# Nanobody mutations at a hydrophobic site on an anti-sigma factor antagonist

This site on a Bacteroidota anti-sigma factor antagonist posed a problem of mixed chemistry. Its helices and loops presented leucine, isoleucine and phenylalanine alongside serines and positively charged side chains. A binder had to cover the nonpolar surface without stranding polar groups away from water or a partner.

Target sequence: MNITESKAGEINIVSIEGRLDTTNYGELEHHLSSLTDNDEVQILLDLSQLEYISSSGLRILLMFLKKIKAAEGRFMLCSMSNDIKEIFEISGFINIFEIFDDQEAALK

Starting nanobody (VHH) sequence: QVQLVESGGGLVQPGRSLRLSCAASGYTGTILSMAWYRQAPGKQRELVASIVSDEFPNYADSVKGRFTISRDNGKNTVYLQMNSLKPEDTAVYYCNVFELDYWGQGTQVTVSS

Predicted starting complex, target first:
Amino acid sequence: MNITESKAGEINIVSIEGRLDTTNYGELEHHLSSLTDNDEVQILLDLSQLEYISSSGLRILLMFLKKIKAAEGRFMLCSMSNDIKEIFEISGFINIFEIFDDQEAALK
Amino acid sequence: QVQLVESGGGLVQPGRSLRLSCAASGYTGTILSMAWYRQAPGKQRELVASIVSDEFPNYADSVKGRFTISRDNGKNTVYLQMNSLKPEDTAVYYCNVFELDYWGQGTQVTVSS
């Protein structure tokens, strides 16, 4: 799993490549904690290169959604493949997050 | 070994209520997402309701406003409160745990006058 960060105005864009699972969810947790610990709570997660997400990965996303909402921030997702959308639908996660078709839609 | 046990099914008249429960045993962690499915004879199994944690329910359109899914925080038990039952709700109801792909044995719900 590869994680890259960039910024568009006040929004931190975190891009995930590969698989997010029980073997590596801690890497994403570390990146997101670094942002939130520095009061960077406007976050867009770009999932365009995400191939798979496990329940461990979904748990991290839920944890940070709650943490960012408590800090009055915004946690957005974009660019999900059909395979990832299906995982979100089956798990019940699809209606929990702000989800956009791509970065342009999320950044307005 | 994880086991799912559904209970609470039965025969009721239209317009009445039932409450289903499903207990997961043999599991030591907190389950992230639990769901209720149903299957009528000769039909495909369909999602009825799901819940993430104890906070984020989701419902099939056919049961919105009539059914309520809930679970005890810290316990691996999920409930389905079924109000205003209709004959179309007649089915075997199954509990499911998303992460572990486990299914219970099912509990029969029959709504008939």
């Amino acid at each position: 799993m590869n994680i890259t960060e960039s910024k568009a105005g006040e929004i931190n864009i975190v891009s995930i490549e590969g698989r997010l699972d029980t073997t590596n969810y801690g890497e994403l947790e570390h990146h997101l904690s670094s942002l939130t610990d520095n009061d960077e709570v406007q976050i867009l997660l770009d999932l365009s290169q995400l191939e798979y997400i496990s329940s461990s990965g979904l748990r991290i996303l839920l944890m940070f959604l709650k943490k960012i909402k408590a800090a009055e921030g915004r946690f957005m997702l974009c660019s999900m493949s059909n395979d990832i959308k299906e995982i979100f639908e089956i798990s019940g996660f699809i209606n929990i997050f702000e989800i956009f078709d791509d970065q342009e839609a999320a950044l307005k | 070994q994880v086991q799912l046990v559904e209970s609470g099914g039965g025969l009721v008249q239209p317009g009445r209520s039932l409450r289903l429960s499903c207990a997961a045993s043999g599991y030591t962690g907190t389950i992230l997402s639990m769901a209720w499915y149903r299957q009528a004879p000769g039909k495909q199994r369909e999602l009825v309701a799901s819940i993430v944690s104890d906070e984020f329910p989701n419902y099939a359109d056919s049961v919105k406003g009539r059914f309520t899914i809930s679970r005890d925080n810290g316990k691996n038990t999920v409930y389905l409160q079924m109000n205003s039952l209709k004959p179309e709700d007649t089915a075997v109801y199954y509990c499911n745990v998303f992460e572990l792909d486990y299914w219970g044995q099912g509990t029969q719900v029959t709504v008939s006058s």

All structures were predicted, and the binding outcomes were computed from them rather than measured. Residues were numbered sequentially along each chain, without an antibody numbering scheme. Every mutation was in the nanobody, and each mutant was compared with the parent, meaning the best design up to that point.

## p.Ser33Ile

Ser33, in the binder's CDR1, formed a hydrogen bond to the backbone of target Ser91. Predicted affinity for p.Ser33Ile declined from that of the parent. The mutant could not be placed on the target with confidence. Isoleucine has no hydroxyl, so it probably forfeited the hydrogen bond while adding bulk beside the target backbone.

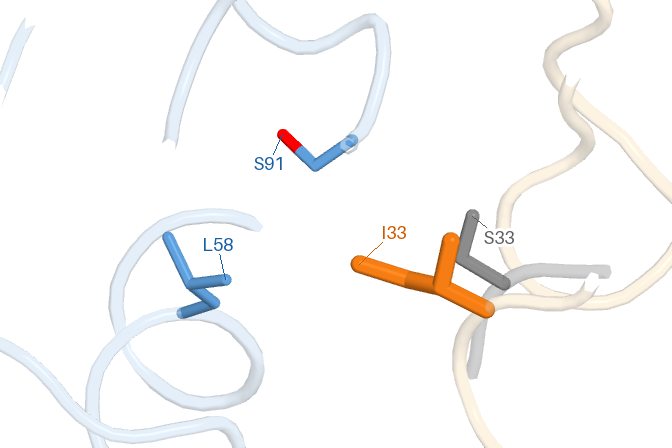
The p.Ser33Ile site, with the old side chain in gray, the new one in orange, and target Leu58 and Ser91 in blue. The close-ups each come from a single predicted structure, whose polar contacts are dashed; the text follows the consensus of the predictions, so the two can differ.

## p.Val52Tyr/p.Phe98Ile

Val52 in CDR2 rested on target Gly92, Phe93 and Ile96, while Phe98 in CDR3 lay against target Ser55, Leu58, Ile87, Ile90 and Ser91. All told, this mutant was predicted to bind far more weakly. No reliable pose emerged. Enlarging one hydrophobic side chain and shrinking another may have spoiled the fit, although their effects could not be separated.

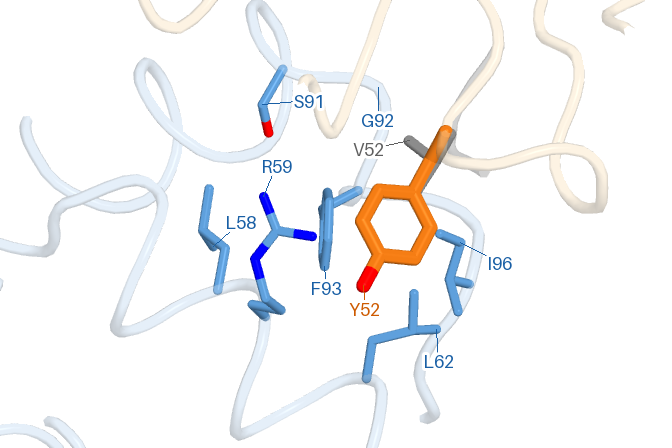
The p.Val52Tyr mutation overlaid on the parent's pose, with target residues including Gly92, Phe93 and Ile96.

## p.Phe56Trp/p.Phe98Glu

Phe56 in CDR2 covered target Leu62 and Ile96, and binder Phe98 occupied the patch around target Leu58, Ile87 and Ile90. Following both mutations, the nanobody was expected to bind much more weakly. Its position on the target was uncertain. Burying a carboxylate among aliphatic side chains is costly, which made Glu98 a plausible cause, but the larger tryptophan may also have contributed.

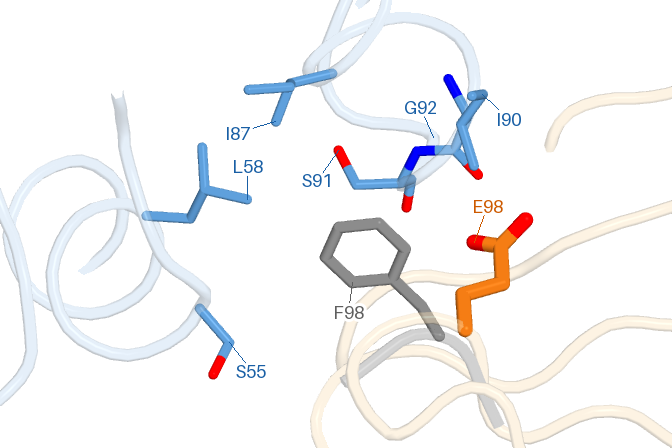
The p.Phe98Glu mutation overlaid on the parent's pose, with target Ser55, Leu58, Ile87, Ile90 and Ser91.

## p.Leu32Thr

Leu32 in CDR1 nestled against target Ser55, Leu58, Arg59 and Phe93. In the threonine mutant, the modelled association was weaker than in the parent. Its contacts could not be assigned with confidence. Being shorter and more polar, threonine presumably filled this largely nonpolar space less well.

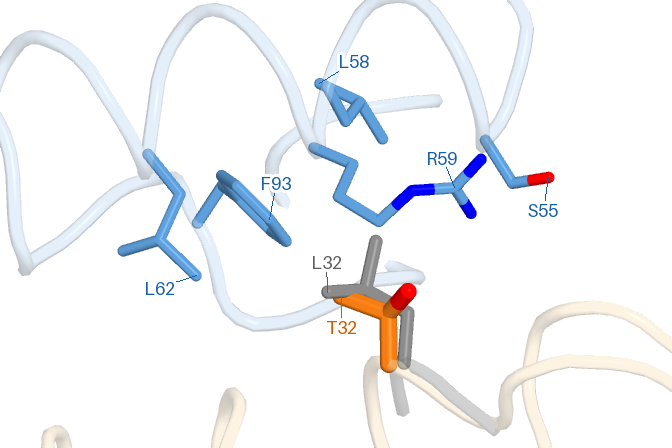
The p.Leu32Thr site among target Ser55, Leu58, Arg59, Leu62 and Phe93.

## p.Ser50Leu

Ser50 in CDR2 only grazed target Gly92. Computed affinity for p.Ser50Leu fell far below the parent's. With no dependable pose, the cause remained open. One possibility was that the target loop passed too close to leave room for leucine, since a light contact need not mean an empty pocket.

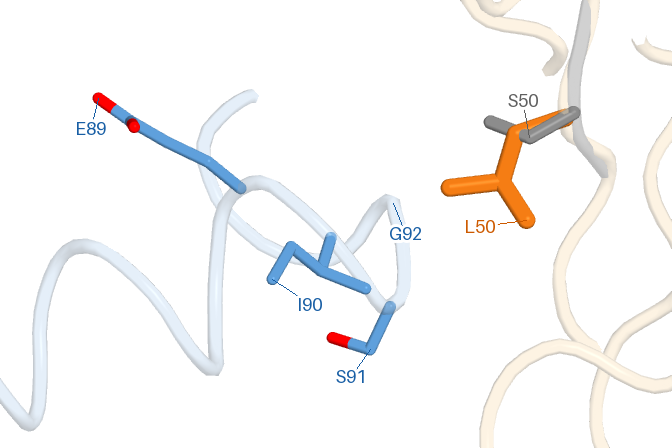
The p.Ser50Leu mutation superimposed on the parent's pose, with target Glu89, Ile90, Ser91 and Gly92.

## p.Val52Tyr/p.Phe56Glu

Binder Val52 and Phe56 both touched target Ile96, with the valine also meeting target Gly92 and Phe93, and the ring reaching target Leu62. Overall, the double mutant was predicted to bind far more weakly. It had no well-defined placement. Crowding by tyrosine, a charge on the hydrophobic surface, or both could have been responsible.

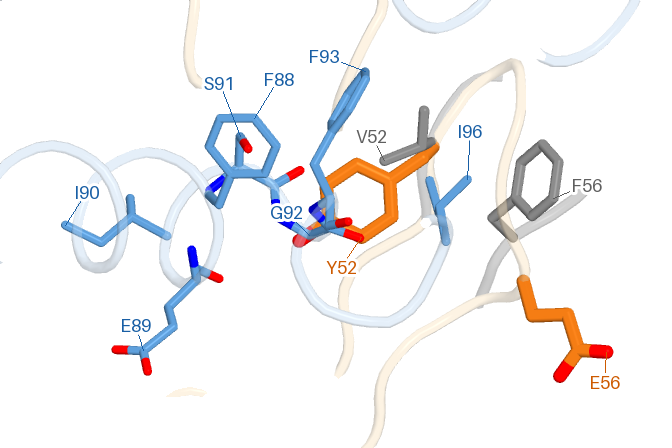
The p.Val52Tyr/p.Phe56Glu pair superimposed on the parent's pose, with target residues including Gly92, Phe93 and Ile96.

## p.Val52Asn/p.Ser53Gln

Binder Val52 sat on the target loop carrying Gly92, Phe93 and Ile96, and the adjacent binder Ser53 brushed target Leu62 and Lys66. After these mutations, predicted binding was much weaker. No trustworthy complex was obtained. Asparagine may have put an unsatisfied amide against nonpolar surface, though the glutamine's share was unknown.

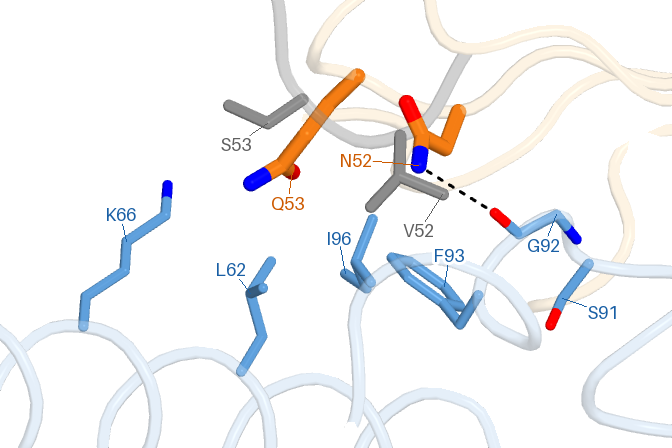
The p.Val52Asn/p.Ser53Gln pair near target Leu62, Lys66, Gly92, Phe93 and Ile96.

## p.Thr30Glu

Thr30 in CDR1 used its backbone to hydrogen-bond with target Arg59. In the glutamate mutant, the predicted association was stronger than in the parent. Glu30 kept the backbone bond and added a salt bridge to the same arginine. Giving the guanidinium group a side-chain partner probably explained the gain, and this mutant became the parent.

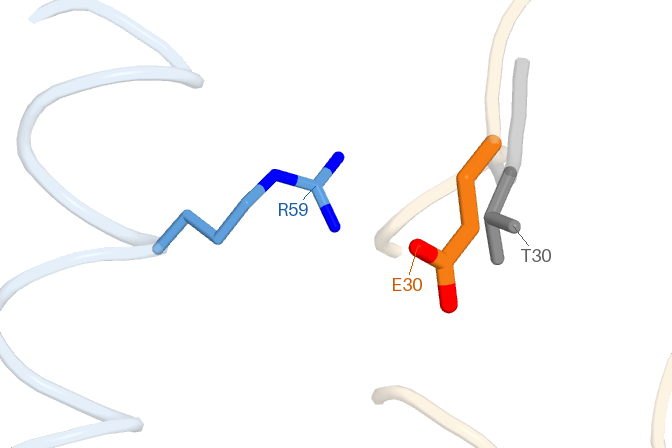
The p.Thr30Glu site beside target Arg59.

## p.Glu55Trp

Glu55 in CDR2 formed a salt bridge with target Lys66. Predicted affinity for p.Glu55Trp dropped steeply from the parent's. The new contacts were unresolved, but a neutral indole cannot replace an ion pair. Lost charge complementarity was a likely cause, perhaps compounded by the ring's size.

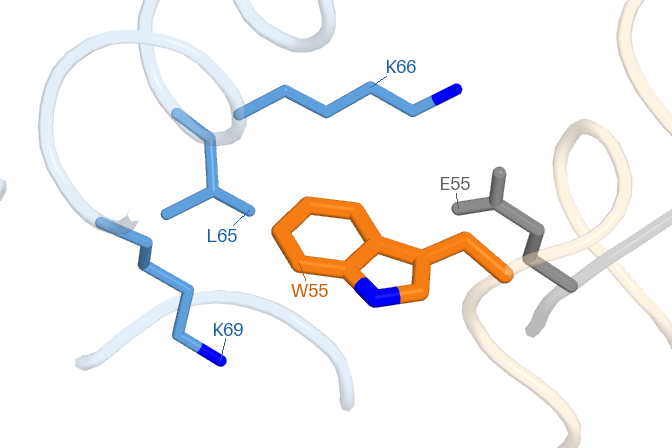
The p.Glu55Trp site with target Leu65, Lys66 and Lys69.

## p.Thr28Asp/p.Val52Ile

Thr28 in CDR1 had no persistent contact with the target, whereas binder Val52 lay on target Gly92, Phe93 and Ile96. Taken together, the mutations were predicted to weaken binding greatly. Asp28 also lacked a stable partner, and Ile52 touched the same residues as valine, so the contacts did not explain the loss. A tight fit at position 52 was conceivable, but an effect of the new charge could not be excluded.

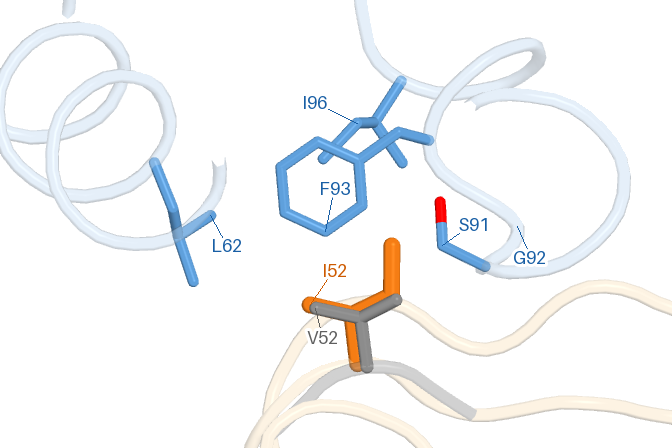
The p.Val52Ile site with target Leu62, Ser91, Gly92, Phe93 and Ile96.

## p.Ser53Glu

In the parent, Ser53 of CDR2 made only glancing contact with target Lys66. Following p.Ser53Glu, the nanobody was expected to bind more strongly. Glu53 formed a salt bridge with that lysine and leaned on target Leu62. Glutamate appeared to suit this boundary, offering methylene groups to the leucine and a charged tip to the lysine. The mutation was carried forward alongside Glu30.

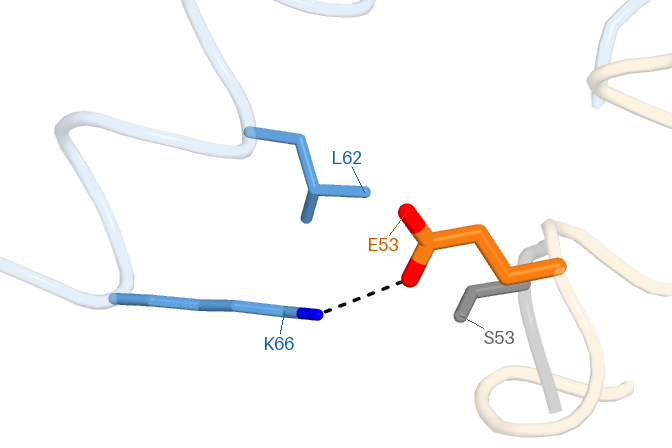
The p.Ser53Glu site with target Leu62 and Lys66.

## p.Glu30Gln/p.Glu99His

Binder Glu30 had its backbone bond to target Arg59. Glu99 in CDR3 lay against target Ser54 and Ser55, hydrogen-bonding to the latter's backbone and side chain. In this mutant, the modelled association was weaker than in the parent. Gln30 retained the backbone bond, but His99 touched target Ser55 without hydrogen bonds, and binder Phe98 lost contact with that serine. Disruption around the serine was a reasonable explanation, though neither mutation was tested alone.

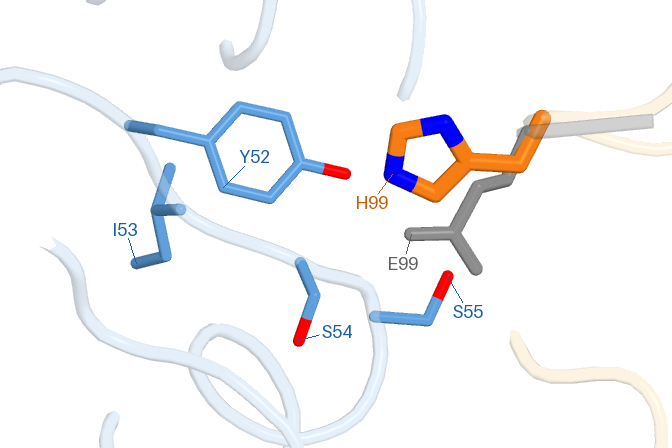
The p.Glu99His site with target Tyr52, Ile53, Ser54 and Ser55.

## p.Ile31Gln/p.Asn58His

Ile31 in CDR1 scarcely reached target Arg59, and Asn58 in CDR2 hydrogen-bonded to target Asn95. Computed affinity for the pair declined from the parent's. Gln31 made no lasting contact, while His58 kept the hydrogen bond and also rested against target Asn95. Elsewhere, binder Glu99 lost its contact with target Ser54 and its bond to the backbone of target Ser55. Those losses may have outweighed the added packing.

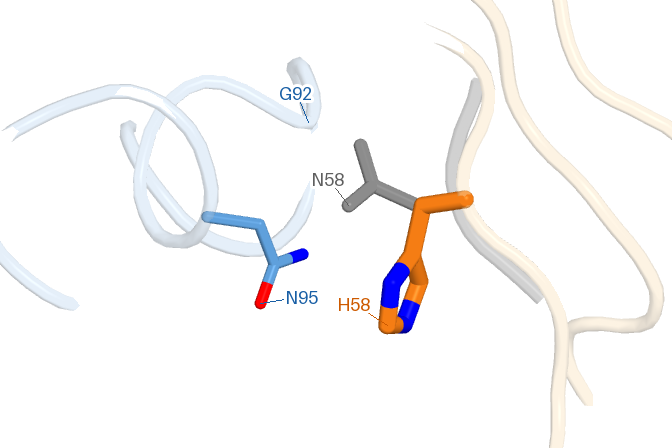
The p.Asn58His site with target Gly92 and Asn95.

## p.Asp54Thr

Asp54 in CDR2 had no consistent partner on the target. All told, p.Asp54Thr was predicted to bind about as well as the parent, which was retained. Thr54 likewise stayed clear of the target. The charge here seemed to matter little, even though the binder residues on either side formed salt bridges.

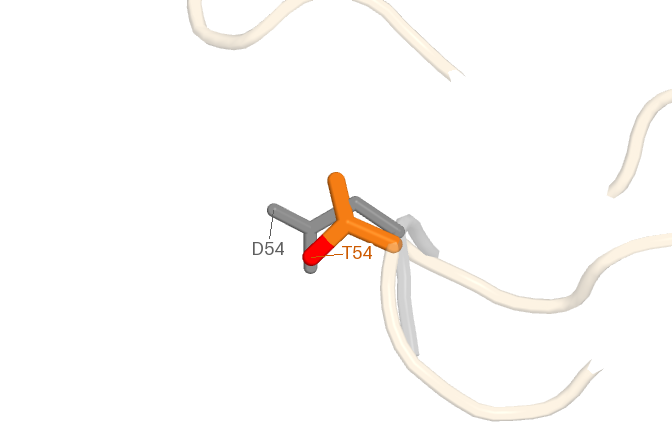
The p.Asp54Thr site, with no target residue near enough to be drawn.

## p.Glu30Gln/p.Ser33Thr

The backbone of binder Glu30 bonded to target Arg59, and binder Ser33 bonded to the backbone of target Ser91. Following both mutations, predicted binding was about as strong as before, and the parent was kept. Both hydrogen bonds survived, and Thr33 added packing against target Ser91. However, binder Phe98 lost touch with target Ile87, as did binder Glu99 with target Ser54. Threonine's hydroxyl probably made it tolerable, although opposing effects may have cancelled.

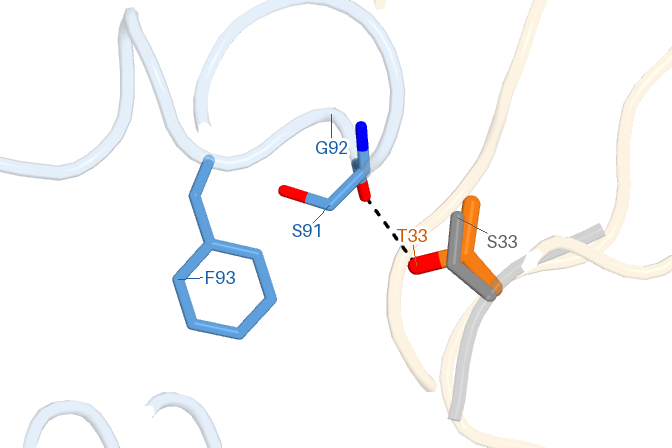
The p.Ser33Thr site with target Ser91, Gly92 and Phe93.

## p.Phe56Val

The ring of binder Phe56 spanned target Leu62, Lys66 and Ile96. In the valine mutant, the predicted association was far weaker than in the parent. Val56 only skimmed target Gly92 and Ile96, and binder Glu99 lost its hydrogen bonds to target Ser55 and its contact with target Ser54. Valine seemed too short to cover the patch, and the changes in CDR3 suggested that the ring also helped seat the whole nanobody.

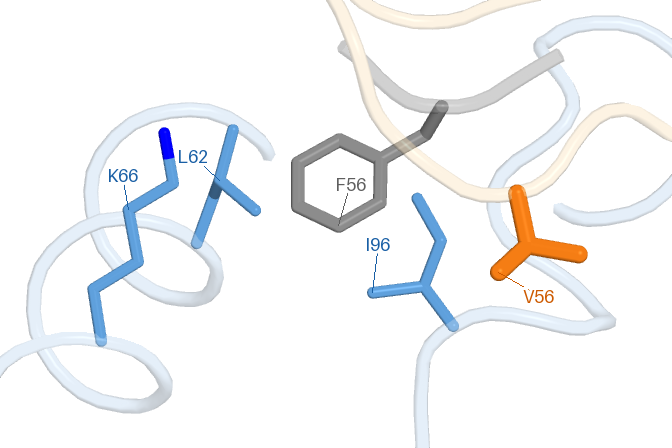
The p.Phe56Val site with target Leu62, Lys66 and Ile96.

## p.Glu30Ser/p.Asn58Ser

Binder Glu30 held target Arg59 through a backbone hydrogen bond, and binder Asn58 bonded to target Asn95. Predicted affinity for the double serine mutant improved over the parent's, and both mutations were carried forward. Ser30 kept the backbone bond and added a side-chain hydrogen bond to the arginine, while Ser58 made only faint contact with target Asn95. A well-placed hydroxyl at 30 or reduced bulk at 58 could have helped, but neither could be credited alone.

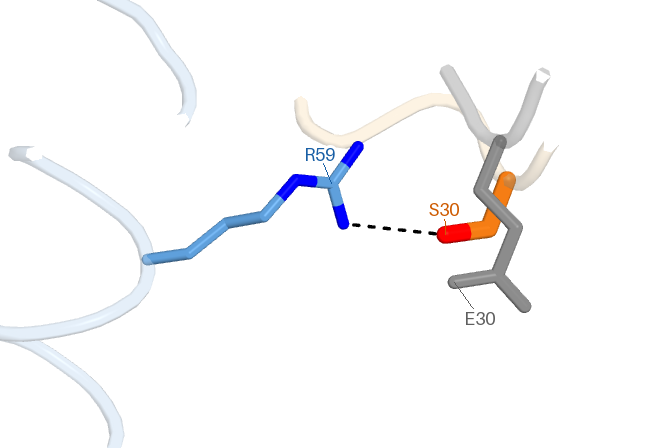
The p.Glu30Ser site beside target Arg59.

## p.Phe56Tyr

Binder Phe56 still lay across target Leu62, Lys66 and Ile96. On balance, p.Phe56Tyr was predicted to bind much as the parent did, and it was not adopted. Tyr56 covered the same residues. The shared aromatic ring apparently supplied the useful packing, with little benefit or cost from the hydroxyl.

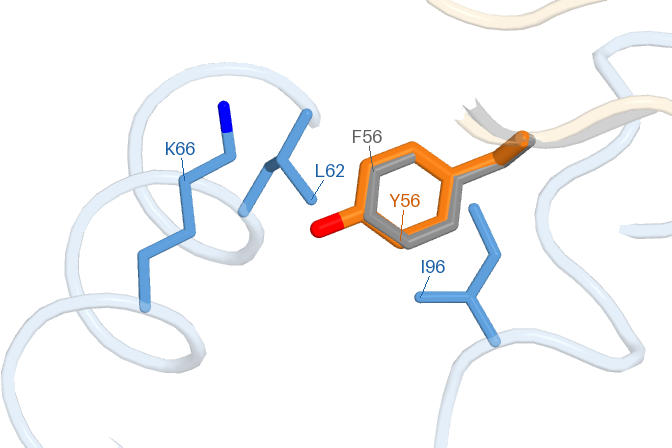
The p.Phe56Tyr site with target Leu62, Lys66 and Ile96.

## p.Ser33Arg

Binder Ser33 remained hydrogen-bonded to the backbone of target Ser91. Following p.Ser33Arg, the nanobody was expected to bind far more weakly. Arg33 bonded to the backbones of target Ile90 and Ser91 and pressed against the serine. Meanwhile, binder Leu32 lost contact with target Ser55, and binder Phe98 with target Ile87 and Ile90. The long side chain probably made its bonds at the expense of neighbouring hydrophobic packing.

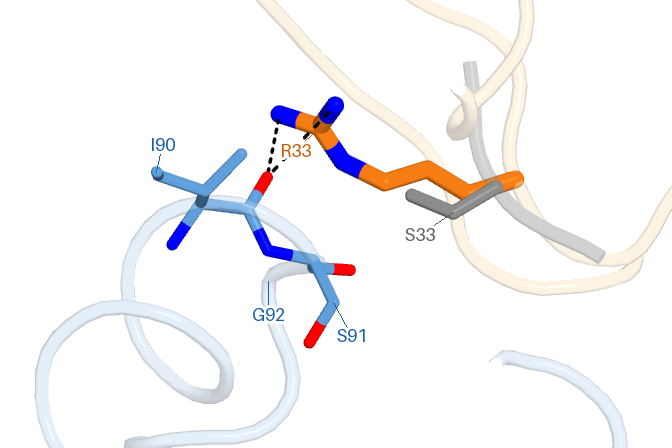
The p.Ser33Arg site with target Ile90, Ser91 and Gly92.

## The combined design: p.Thr30Ser/p.Ser53Glu/p.Asn58Ser

The best design overall carried Ser30, Glu53 and Ser58. It was predicted to bind far more strongly than the starting nanobody, although confidence in its modelled interface was only moderate.

Final sequence: QVQLVESGGGLVQPGRSLRLSCAASGYTGSILSMAWYRQAPGKQRELVASIVEDEFPSYADSVKGRFTISRDNGKNTVYLQMNSLKPEDTAVYYCNVFELDYWGQGTQVTVSS

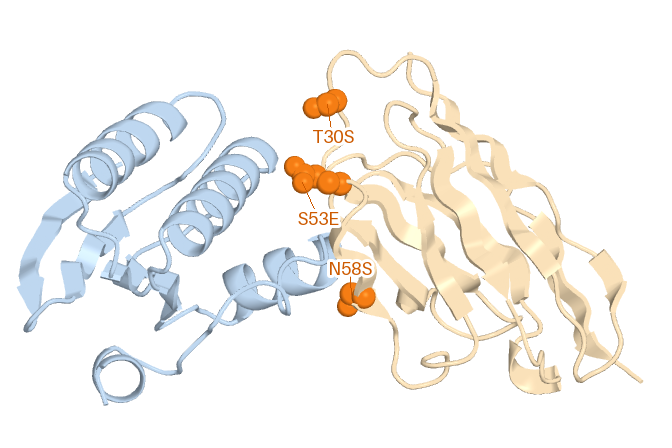
The whole final complex, with the target in pale blue, the binder in pale orange, and side chains that differ from the start as orange spheres.

## What the predictions favored

The predictions favored a closely fitted hydrophobic centre. Binder Leu32 and Phe98 covered the region around target Leu58, binder Val52 sat on the target's Gly92–Ile96 loop, and phenylalanine or tyrosine at binder position 56 covered target Leu62 and Ile96. Every mutant that replaced Val52 or Phe98 fared far worse, although each also carried another mutation.

Around that centre, they favored glutamates at binder positions 53 and 55 facing target Lys66, a side chain at 30 able to bond with target Arg59, and a small hydroxyl-bearing residue at 33 for the backbone of target Ser91. Binder Glu99 appeared worth keeping for its bonds to target Ser55. Serine was acceptable at binder position 58 in combination with Ser30, and position 54 tolerated threonine.

They disfavored bulky residues at binder positions 33 and 50, tryptophan in place of Glu55, and smaller side chains at 32 and 56. Mutants that put charge into the hydrophobic centre also fared poorly. Predicted binding improved through polar changes at the rim that left the central packing intact.